# Mutations in an antibody Fv modelled against a Bacillota aldehyde-activating protein

Target, an aldehyde-activating protein from Bacillota, or possibly one domain of it: MEIYVNPNCKKIRGSHILEVSCAYCNCFIAKYQKVGESNFVKMYNDRIIEGSIDFSKYHGAIFCPNCSERIATRYITKMDKKEAYRFVPSAFHKKRIIY

Starting Fv: VH: EVQLVESGGGLVQPGGSLRLSCATSGYDFNKSSMHWMRQAPGKGLEWVAGIRVITGRTSYADSVKGRFTISVDKSKNTLYLQMNSLRAEDTAVYYCARKGFDDTSGYPKGLDVWGQGTLVTVSS VL: DIQMTQSPSSLSASVGDRVTITCRASQDVEHLLNWYQQKPGKAPKLLIYYADNLESGVPSRFSGSGSGTDYTLTISSLQPEDFATYYCQQEFSTVWTFGAGTKVEIK

Modelled complex:
């Protein structure tokens, strides 16, 4: 499985790291900088560290590269025009990574 | 070159059965989602069923659920549609298509390769 | 199921005209909206995927736009080879649906 470092990623102080995987086949999707303890329902492109998907390239949605199941849909935030992905409920697993 | 070739269409009486095949070549069959569409004479496109090849997960249009079964044989790179309890309204050209991927990113995209179709006629 | 309403059902236009075809979904499809072209006797051809991505090999006169429930296919300067029926299709739901189609004819 090829891993793509995300050149759009901005380092966020005080974040914790989540590993996101496909709920259907457990394929790794992304390593993400999560800020705060709120519900994890979306991720911003510029907070994705790396993934099995090249997040530097524009997509309409995130599909699992192994089983093709839809993981998230893409949208642009209104205020600051940031690229974000809203998760399909129950399509993913998350795991907090402890260094 | 990616190729999809449908076969198995024909004339069948209402209540009968047919099995359609879609032979694939020129790409990694396991890295795809495969779909059947149909088009009744003079009408628009209708999605019928889909399957995620790796996991075997399926989905069906309400109009065919319980009567049609989509399946794959990974060893033969072949997609199937088993059609049972056929009705006159199932008369259509049936297309197989793959949900392709962007060559630059590797992400799935829309239905980028289609077969030429096979005609199913259900007539009493 | 998500219903897809295409407008118009048919249109006549001259070569060089700007053509706009709309597709409205019965609920937000979050950009998971594709456009296909079909010529008589031929299989459909993918034009636009995920609202605004142009498929490889498709002329740049084709473009897609829209969000939420309302999507548009635009042909900036209609050419003789663009005579076809155009379909939108959503893949937001696990049950996919097509619009009824828009037939484009030369005047």
């Amino acid at each position: 499985m090829e891993i793509y470092v995300n050149p759009n990623c901005k380092k966020i102080r005080g974040s914790h790291i989540l590993e996101v995987s496909c709920a259907y086949c457990n394929c790794f999707i992304a390593k993400y900088q999560k800020v705060g303890e709120s519900n994890f329902v979306k991720m911003y492109n510029d907070r994705i560290i790396e993934g099995s998907i090249d997040f530097s390239k524009y997509h309409g949605a995130i599909f699992c590269p192994n089983c093709s199941e839809r993981i998230a849909t893409r949208y642009i935030t209104k205020m600051d025009k940031k690229e974000a992905y809203r998760f399909v409920p129950s399509a993913f697993h998350k795991k907090r990574i402890i260094y | 070159e990616v190729q999809l070739v449908e076969s198995g269409g024909g004339l069948v009486q209402p209540g009968g059965s047919l099995r359609l095949s879609c032979a694939t070549s020129g790409y990694d069959f396991n890295k795809s989602s495969m779909h059947w569409m149909r088009q009744a004479p003079g009408k628009g496109l209708e999605w019928v069923a889909g399957i995620r090849v790796i996991t075997g997960r399926t989905s069906y249009a309400d109009s065919v659920k319980g009567r049609f079964t989509i399946s794959v044989d990974k060893s033969k790179n072949t997609l199937y549609l088993q059609m049972n309890s056929l009705r006159a309204e199932d008369t259509a050209v049936y297309y197989c298509a793959r949900k392709g991927f962007d060559d630059t990113s590797g992400y799935p995209k829309g239905l980028d390769v289609w077969g030429q179709g096979t005609l199913v006629t259900v007539s009493s | 199921d998500i219903q897809m309403t295409q407008s118009p059902s048919s249109l006549s236009a001259s070569v060089g005209d700007r053509v706009t075809i709309t597709c409205r979904a019965s609920q937000d499809v979050e950009h998971l909206l594709n456009w296909y072209q079909q010529k008589p006797g031929k299989a459909p051809k993918l034009l636009i995927y995920y609202a605004d991505n142009l498929e490889s090999g498709v002329p740049s006169r084709f473009s897609g736009s829209g969000s939420g429930t309302d999507y548009t296919l635009t042909i900036s300067s209609l050419q003789p080879e663009d005579f076809a029926t155009y379909y939108c299709q959503q893949e937001f739901s696990t049950v996919w649906t097509f619009g009824a189609g828009t037939k484009v004819e030369i005047k």

Heavy- and light-chain residues are prefixed H: and L:, target residues are unprefixed, and numbering is sequential along each chain. All structures and changes in binding were predicted by computation, not measured.

The site comprised loop residues between S52 and R70, plus Y4, Y24 and C25, and strand residues T73 to I76, Y85 and R86. Initially, H:R52 and H:R57 formed salt bridges with E69, and L:E30 with R86. The aromatic F63 was surrounded by H:K99, H:P108, L:L32 and L:Y50.

## Trial 1. H: R to S at position 52, P to Q at position 108; L: S to D at position 93

Carrying H:S52, H:Q108 and L:D93, the Fv was probably a weaker binder than the starting design. No reliable complex emerged. Serine could not keep the CDR-H2 salt bridge to E69, and glutamine put a polar group where proline had met F63; either may have hurt. L:S93 had made no consistent contact.

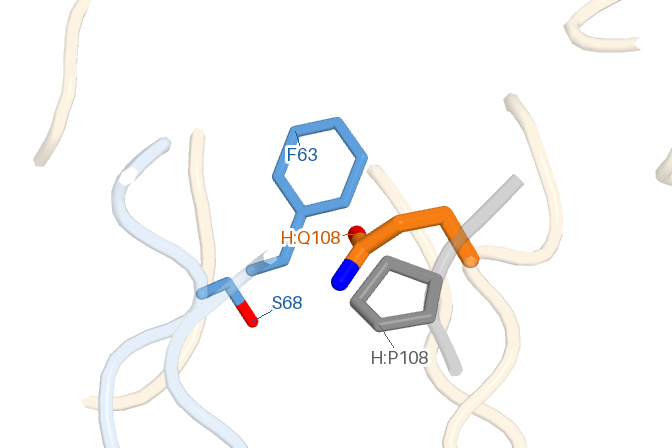
H: P to Q at position 108 near F63 and S68, with the old side chain gray, the new one orange and target residues blue. The close-ups each come from a single predicted structure, whose polar contacts are dashed; a bond that most other predictions lack is treated as absent in the text.

## Trial 2. H: S to N at position 105; L: E to L at position 91

Computed assessment placed the H:N105, L:L91 variant below the starting design. Its placement was uncertain, and the old contacts explained little: H:S105 had no consistent partner, and L:E91 only grazed F63 and R70.

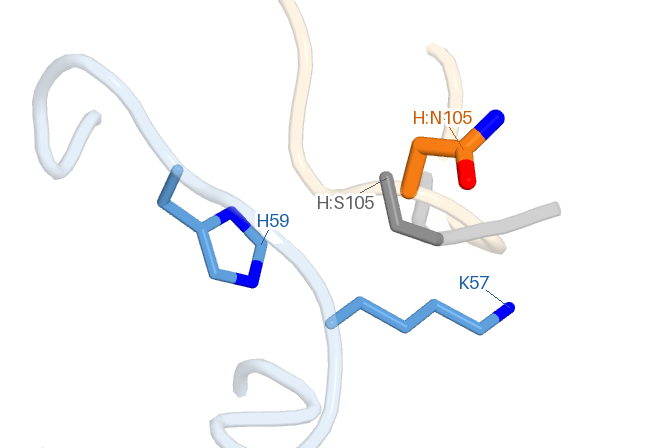
H: S to N at position 105, with K57 and H59.

## Trial 3. H: P to A at position 108; L: F to W at position 92

With H:A108 and L:W92, the interface was plausibly more stable than at the start. Alanine preserved the nonpolar contact with F63. In CDR-L3, tryptophan retained the backbone hydrogen bond to R70, and its larger ring reached T73. H:S105 also gained a backbone-to-backbone hydrogen bond with D54, perhaps because removing proline let CDR-H3 settle differently. Both mutations were kept, their contributions unresolved.

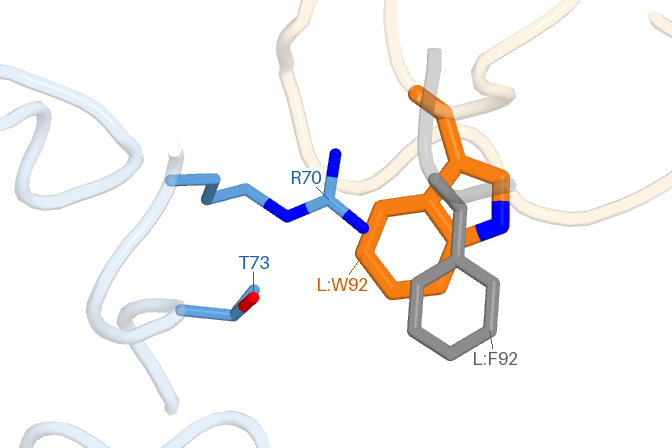
L: F to W at position 92, with R70 and T73.

## Trial 4. H: I to T at position 54, T to S at position 104, S to M at position 105

The binder with H:T54, H:S104 and H:M105 was a far weaker predicted hit than the best design so far. It could not be placed reliably. H:I54 had lain against N66 and C67, while the backbones of H:T104 and H:S105 had bonded to Y4 and D54. Reduced nonpolar surface in CDR-H2 or a disturbed CDR-H3 could have been responsible.

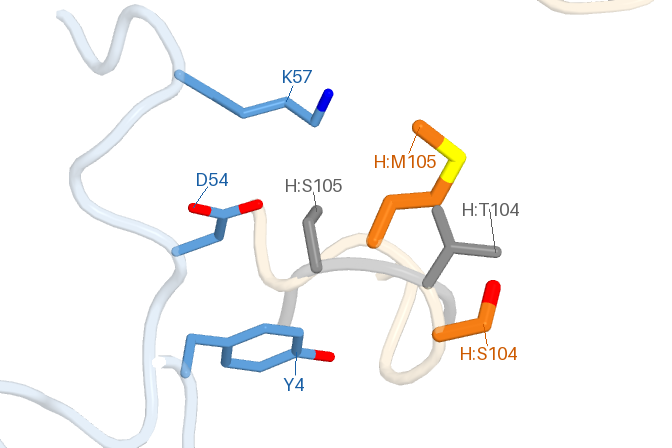
H: S to M at position 105 and T to S at position 104, with Y4, D54 and K57.

## Trial 5. L: H to F at position 31

With L:F31 engineered in, the target was expected to find the Fv a much tighter partner than the best design so far. The CDR-L1 histidine had made no consistent contact, whereas phenylalanine rested against the strand residues R74 and I76. A hydrophobic ring suits both isoleucine and the aliphatic stem of arginine, which probably explained the gain. Elsewhere, H:T55 acquired a hydrogen bond to E69. This single mutation was carried forward.

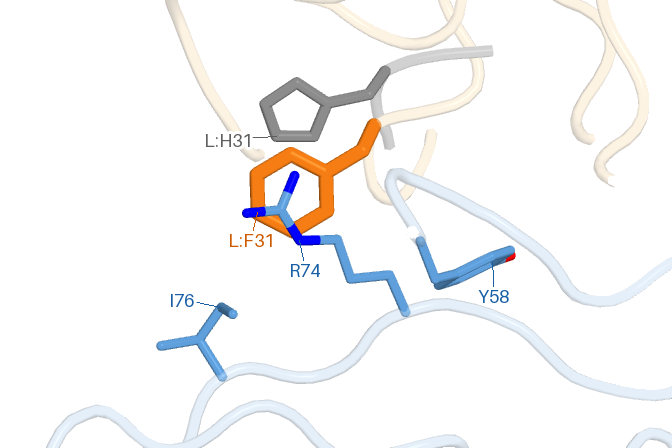
L: H to F at position 31, with Y58, R74 and I76.

## Trial 6. H: R to M at position 57; L: N to Y at position 53, E to L at position 91

Predicted binding with H:M57, L:Y53 and L:L91 worsened sharply from the best design so far. No dependable complex was obtained. H:R57 had contacted Y24 and paired with E69, a charge interaction unavailable to methionine. L:N53 had touched H59, and the L:E91 backbone had bonded to R70. The loss could not be assigned to one mutation.

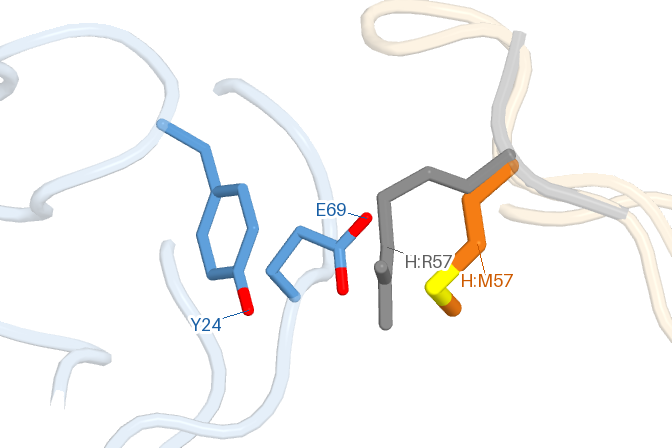
H: R to M at position 57, laid onto the earlier design's pose, with Y24 and E69.

## Trial 7. H: F to Y at position 101, G to V at position 106

Carrying H:Y101 and H:V106, the Fv was probably a weaker binder than the best design so far. Valine reached Y4 and P65, which glycine had only brushed, but tyrosine lost the phenylalanine's contacts with F63, C64, P65 and S68. The H:K31 backbone gained a bond to S68, while H:I54 left N66 and H:T55 lost its bond to E69. The losses apparently outweighed the gains.

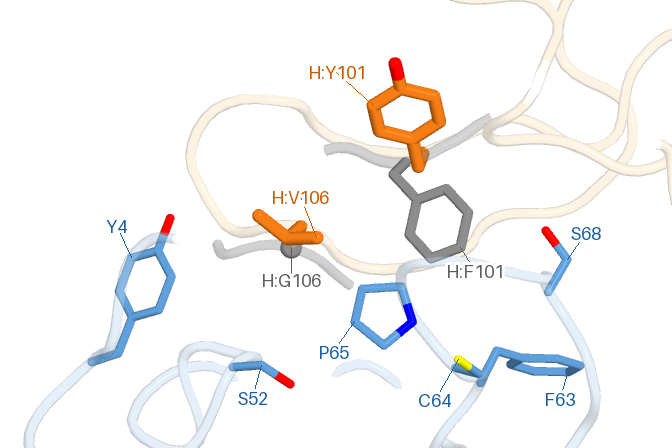
H: G to V at position 106 and F to Y at position 101, with Y4, F63, P65 and S68.

## Trial 8. H: R to T at position 57; L: E to W at position 30

Modelling placed the H:T57, L:W30 variant below the best design so far. Threonine hydrogen-bonded to E69 but lost the salt bridge and the Y24 contact. Tryptophan lay against Y75, replacing the glutamate's hydrogen bond to T73 and salt bridge to R86. The new contacts seemingly could not repay two lost charge pairs.

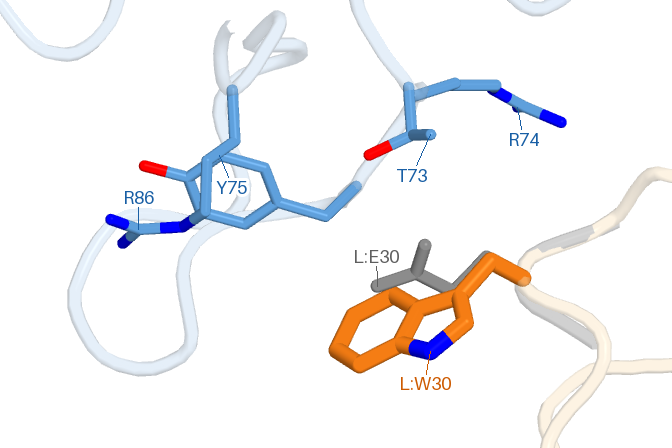
L: E to W at position 30, with T73, Y75 and R86.

## Trial 9. H: I to L at position 54, S to T at position 105, G to K at position 106

With H:L54, H:T105 and H:K106, the interface was plausibly more stable than in the best design so far. Leucine maintained the contacts with N66 and C67. Threonine kept the backbone bond to D54 and added packing against D54 and K57, while lysine lay along Y4 and I53, presumably using its aliphatic stem. Fuller CDR-H3 packing was a likely cause, though no mutation was isolated. All three were retained.

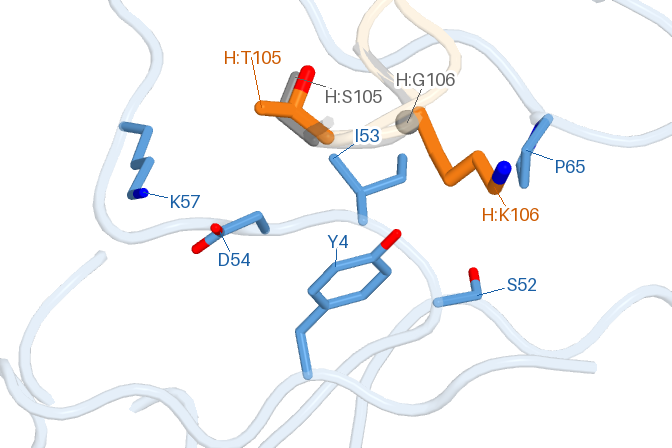
H: S to T at position 105 and G to K at position 106, with Y4, I53, D54 and K57.

## Trial 10. H: R to K at position 52, Y to F at position 107

The binder with H:K52 and H:F107 was a predicted hit comparable to the best design so far. Lysine still touched S68 and E69, but without the arginine's salt bridge or its bond to the S68 backbone. Phenylalanine stayed against I53 and Y58, exchanging D54 and K57 for F55. The lost polar bonds seemed dispensable here, but neither mutation was adopted.

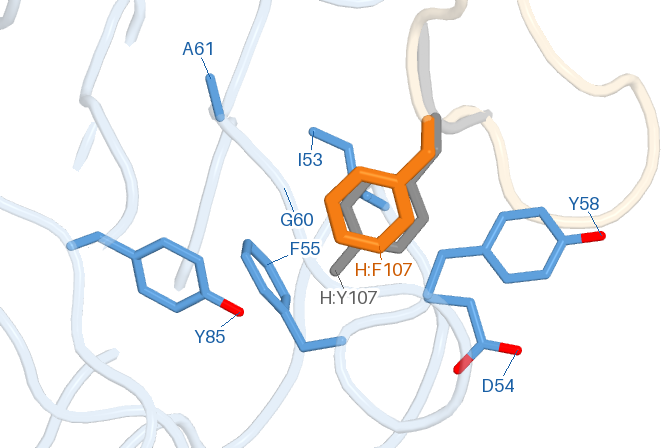
H: Y to F at position 107, with I53, D54, F55 and Y58.

## Trial 11. H: Y to F at position 107

Given H:F107 alone, the target was expected to find the Fv an essentially unchanged partner relative to the best design so far. The K57 contact and the hydrogen bond to the D54 backbone disappeared, but packing against I53, D54 and Y58 persisted. The hydroxyl therefore appeared to add little. Tyrosine remained in place.

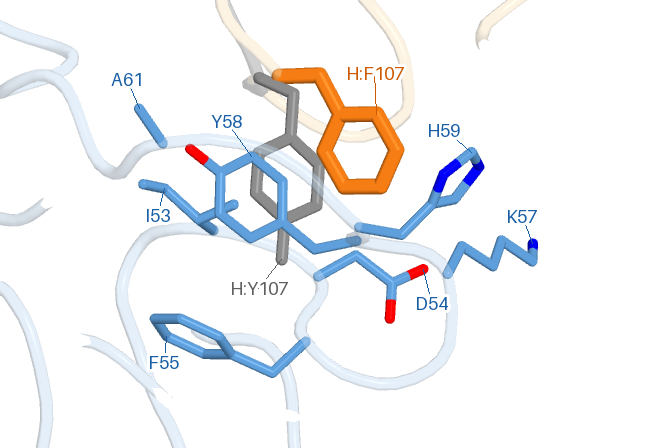
H: Y to F at position 107, with I53, D54, K57 and Y58.

## Trial 12. H: T to G at position 105, Y to T at position 107

Predicted binding with H:G105 and H:T107 fell far below that of the best design so far. Glycine lost D54 and K57 and merely grazed P65, and threonine held none of the tyrosine's contacts. The H:T104 bond to Y4, H:K106 packing on I53 and H:K31 packing on N66 also vanished. Smaller side chains, together with glycine's flexibility, probably loosened CDR-H3 from the target.

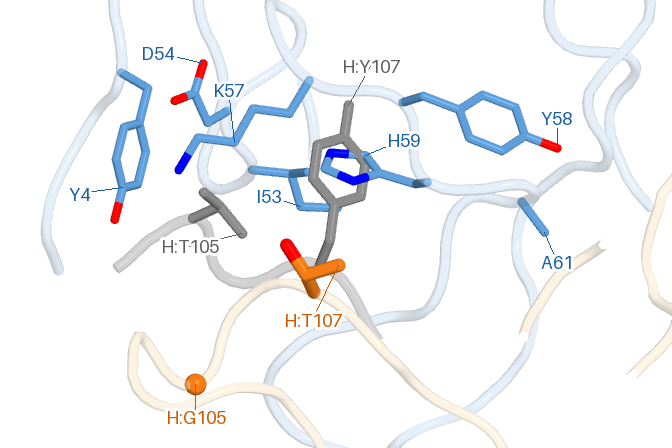
H: Y to T at position 107 and T to G at position 105, with I53, D54, K57 and Y58.

## Trial 13. H: T to E at position 55, Y to D at position 107

Carrying H:E55 and H:D107, the Fv was probably a much weaker binder than the best design so far. Its position on the target was unresolved. H:T55 had touched C67 and bonded to E69, and H:Y107 had bonded to the D54 backbone. Each mutation thus put negative charge near an acidic target residue, suggesting repulsion in addition to the loss of the ring.

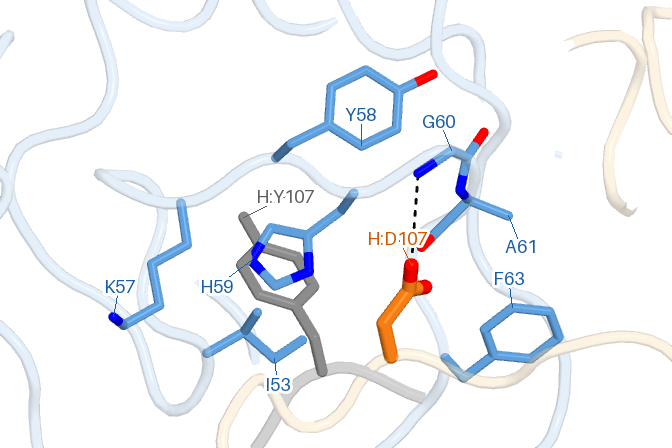
H: Y to D at position 107, with I53, K57 and Y58.

## Trial 14. L: Y to F at position 50, N to H at position 53

Computed assessment placed the L:F50, L:H53 variant far below the best design so far. In CDR-L2, phenylalanine kept Y58 but lost G60 and F63, and histidine reproduced neither the asparagine's Y58 packing nor its bond to the H59 backbone. The Fv shifted: L:E30 reached Y58 and R74, and H:T55 reached Y24, while heavy-chain contacts with N66, F63 and Y4 were lost. The original pair may have helped fix the binder's orientation.

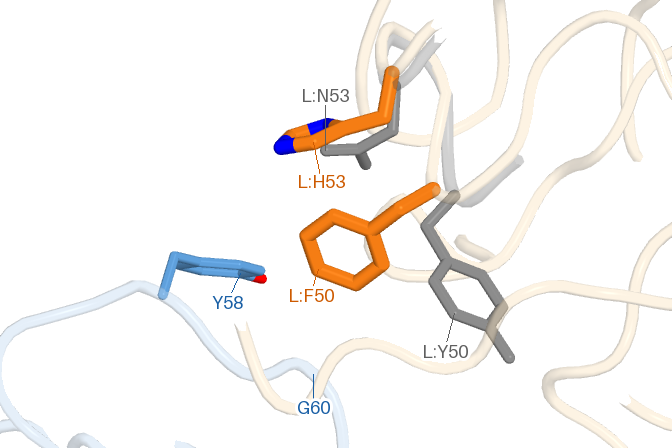
L: Y to F at position 50 and N to H at position 53, with Y58 and G60 and the old binder laid onto the new pose.

## Trial 15. H: R to T at position 52, T to E at position 105; L: Y to L at position 50

With H:T52, H:E105 and L:L50, the interface was plausibly less stable than in the best design so far. Threonine hydrogen-bonded to E69 in place of the salt bridge, and H:T55 gained packing there. Glutamate kept the backbone bond and paired with K57, but sat close to the like-charged D54. Leucine retained G60 while losing Y58 and F63. Repulsion and lost aromatic packing were both possible causes.

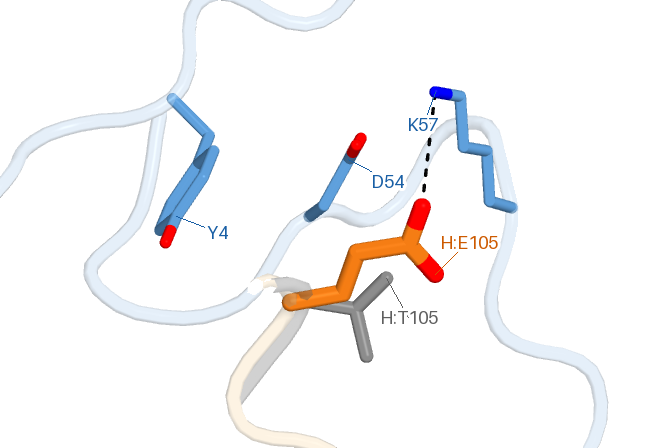
H: T to E at position 105, with Y4, D54 and K57.

## Trial 16. H: S to N at position 32, R to L at position 57; L: L to N at position 32

The binder with H:N32, H:L57 and L:N32 was a far weaker predicted hit than the best design so far. Modelling found no trustworthy arrangement. H:S32 had only skimmed S68, making the other mutations likelier causes: one removed the H:R57 charge opposite E69, and the other put a polar amide where L:L32 had met A61, F63 and R70.

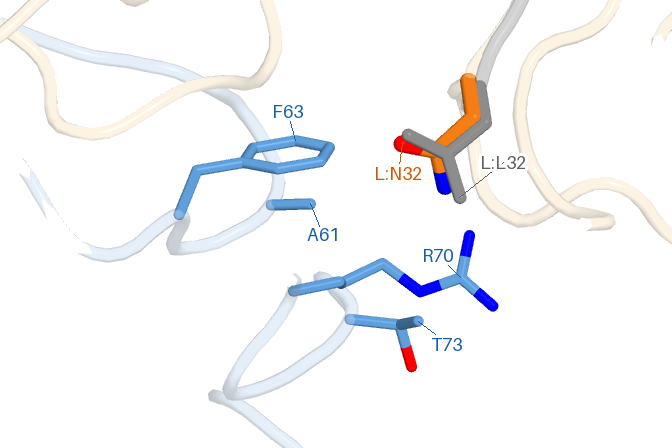
L: L to N at position 32, laid onto the earlier design's pose, with A61, F63 and R70.

## Trial 17. L: N to V at position 53

With L:V53 engineered in, the target was expected to find the Fv a much looser partner than the best design so far. Valine, lacking an amide, lost the hydrogen bond to the H59 backbone and the Y58 packing, and only brushed H59. H:T55 also lost its C67 contact and E69 bond. Asparagine's size and polarity seemed important, consistent with the predicted losses in variants containing tyrosine or histidine here.

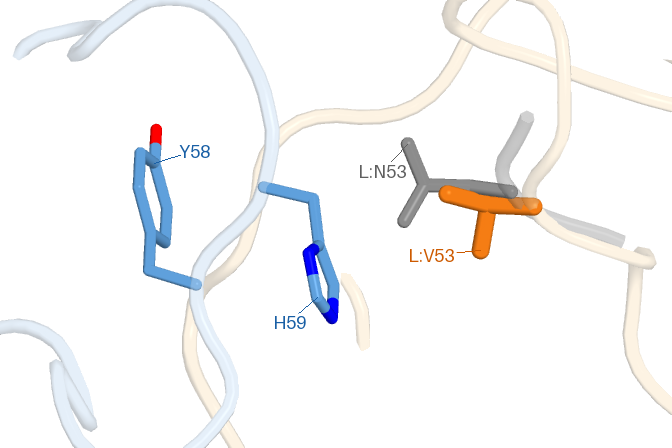
L: N to V at position 53, with Y58 and H59.

## Trial 18. H: F to M at position 101

Predicted binding with H:M101 held at about the level of the best design so far. By this stage H:F101 no longer made consistent target contact. Methionine reached P65 while H:T105 lost K57, an apparently even exchange, and the mutation was not kept.

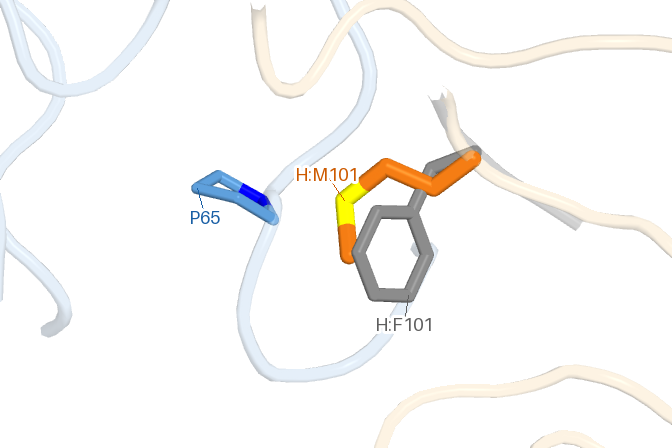
H: F to M at position 101, with P65.

## Final design and preferences of the target

The best design overall came from trial 9 and combined H:L54, H:T105, H:K106, H:A108, L:F31 and L:W92. Its interface was modelled with confidence, and its predicted binding was far better than at the start.

Final Fv: VH: EVQLVESGGGLVQPGGSLRLSCATSGYDFNKSSMHWMRQAPGKGLEWVAGIRVLTGRTSYADSVKGRFTISVDKSKNTLYLQMNSLRAEDTAVYYCARKGFDDTTKYAKGLDVWGQGTLVTVSS VL: DIQMTQSPSSLSASVGDRVTITCRASQDVEFLLNWYQQKPGKAPKLLIYYADNLESGVPSRFSGSGSGTDYTLTISSLQPEDFATYYCQQEWSTVWTFGAGTKVEIK

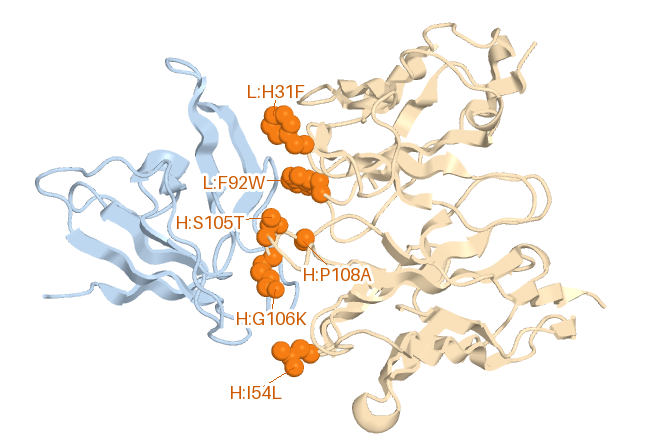
The final complex, with the target pale blue, the binder pale orange and side chains differing from the start as orange spheres.

The clearest predicted preferences, from single mutations, were for phenylalanine at L:31 against R74 and asparagine at L:53 beside Y58 and the H59 backbone. The predictions also favored an aromatic ring, tyrosine or phenylalanine, at H:107 against I53 and Y58.

With less certainty, because mutations came together, they favored nonpolar packing around F63 from H:A108, L:L32 and L:Y50, and against N66 and C67 from H:L54. H:T105 and H:K106 filled the region by Y4, I53 and D54, and L:W92 kept a backbone bond to R70. Complementary charges were favored at H:R57, opposite E69, and L:E30, opposite R86, whereas H:52 tolerated lysine and H:101 methionine.

The predictions argued against acidic side chains near D54 or E69, polar replacements around F63, small residues at H:107, and giving up L:N53 or the H:R57 charge.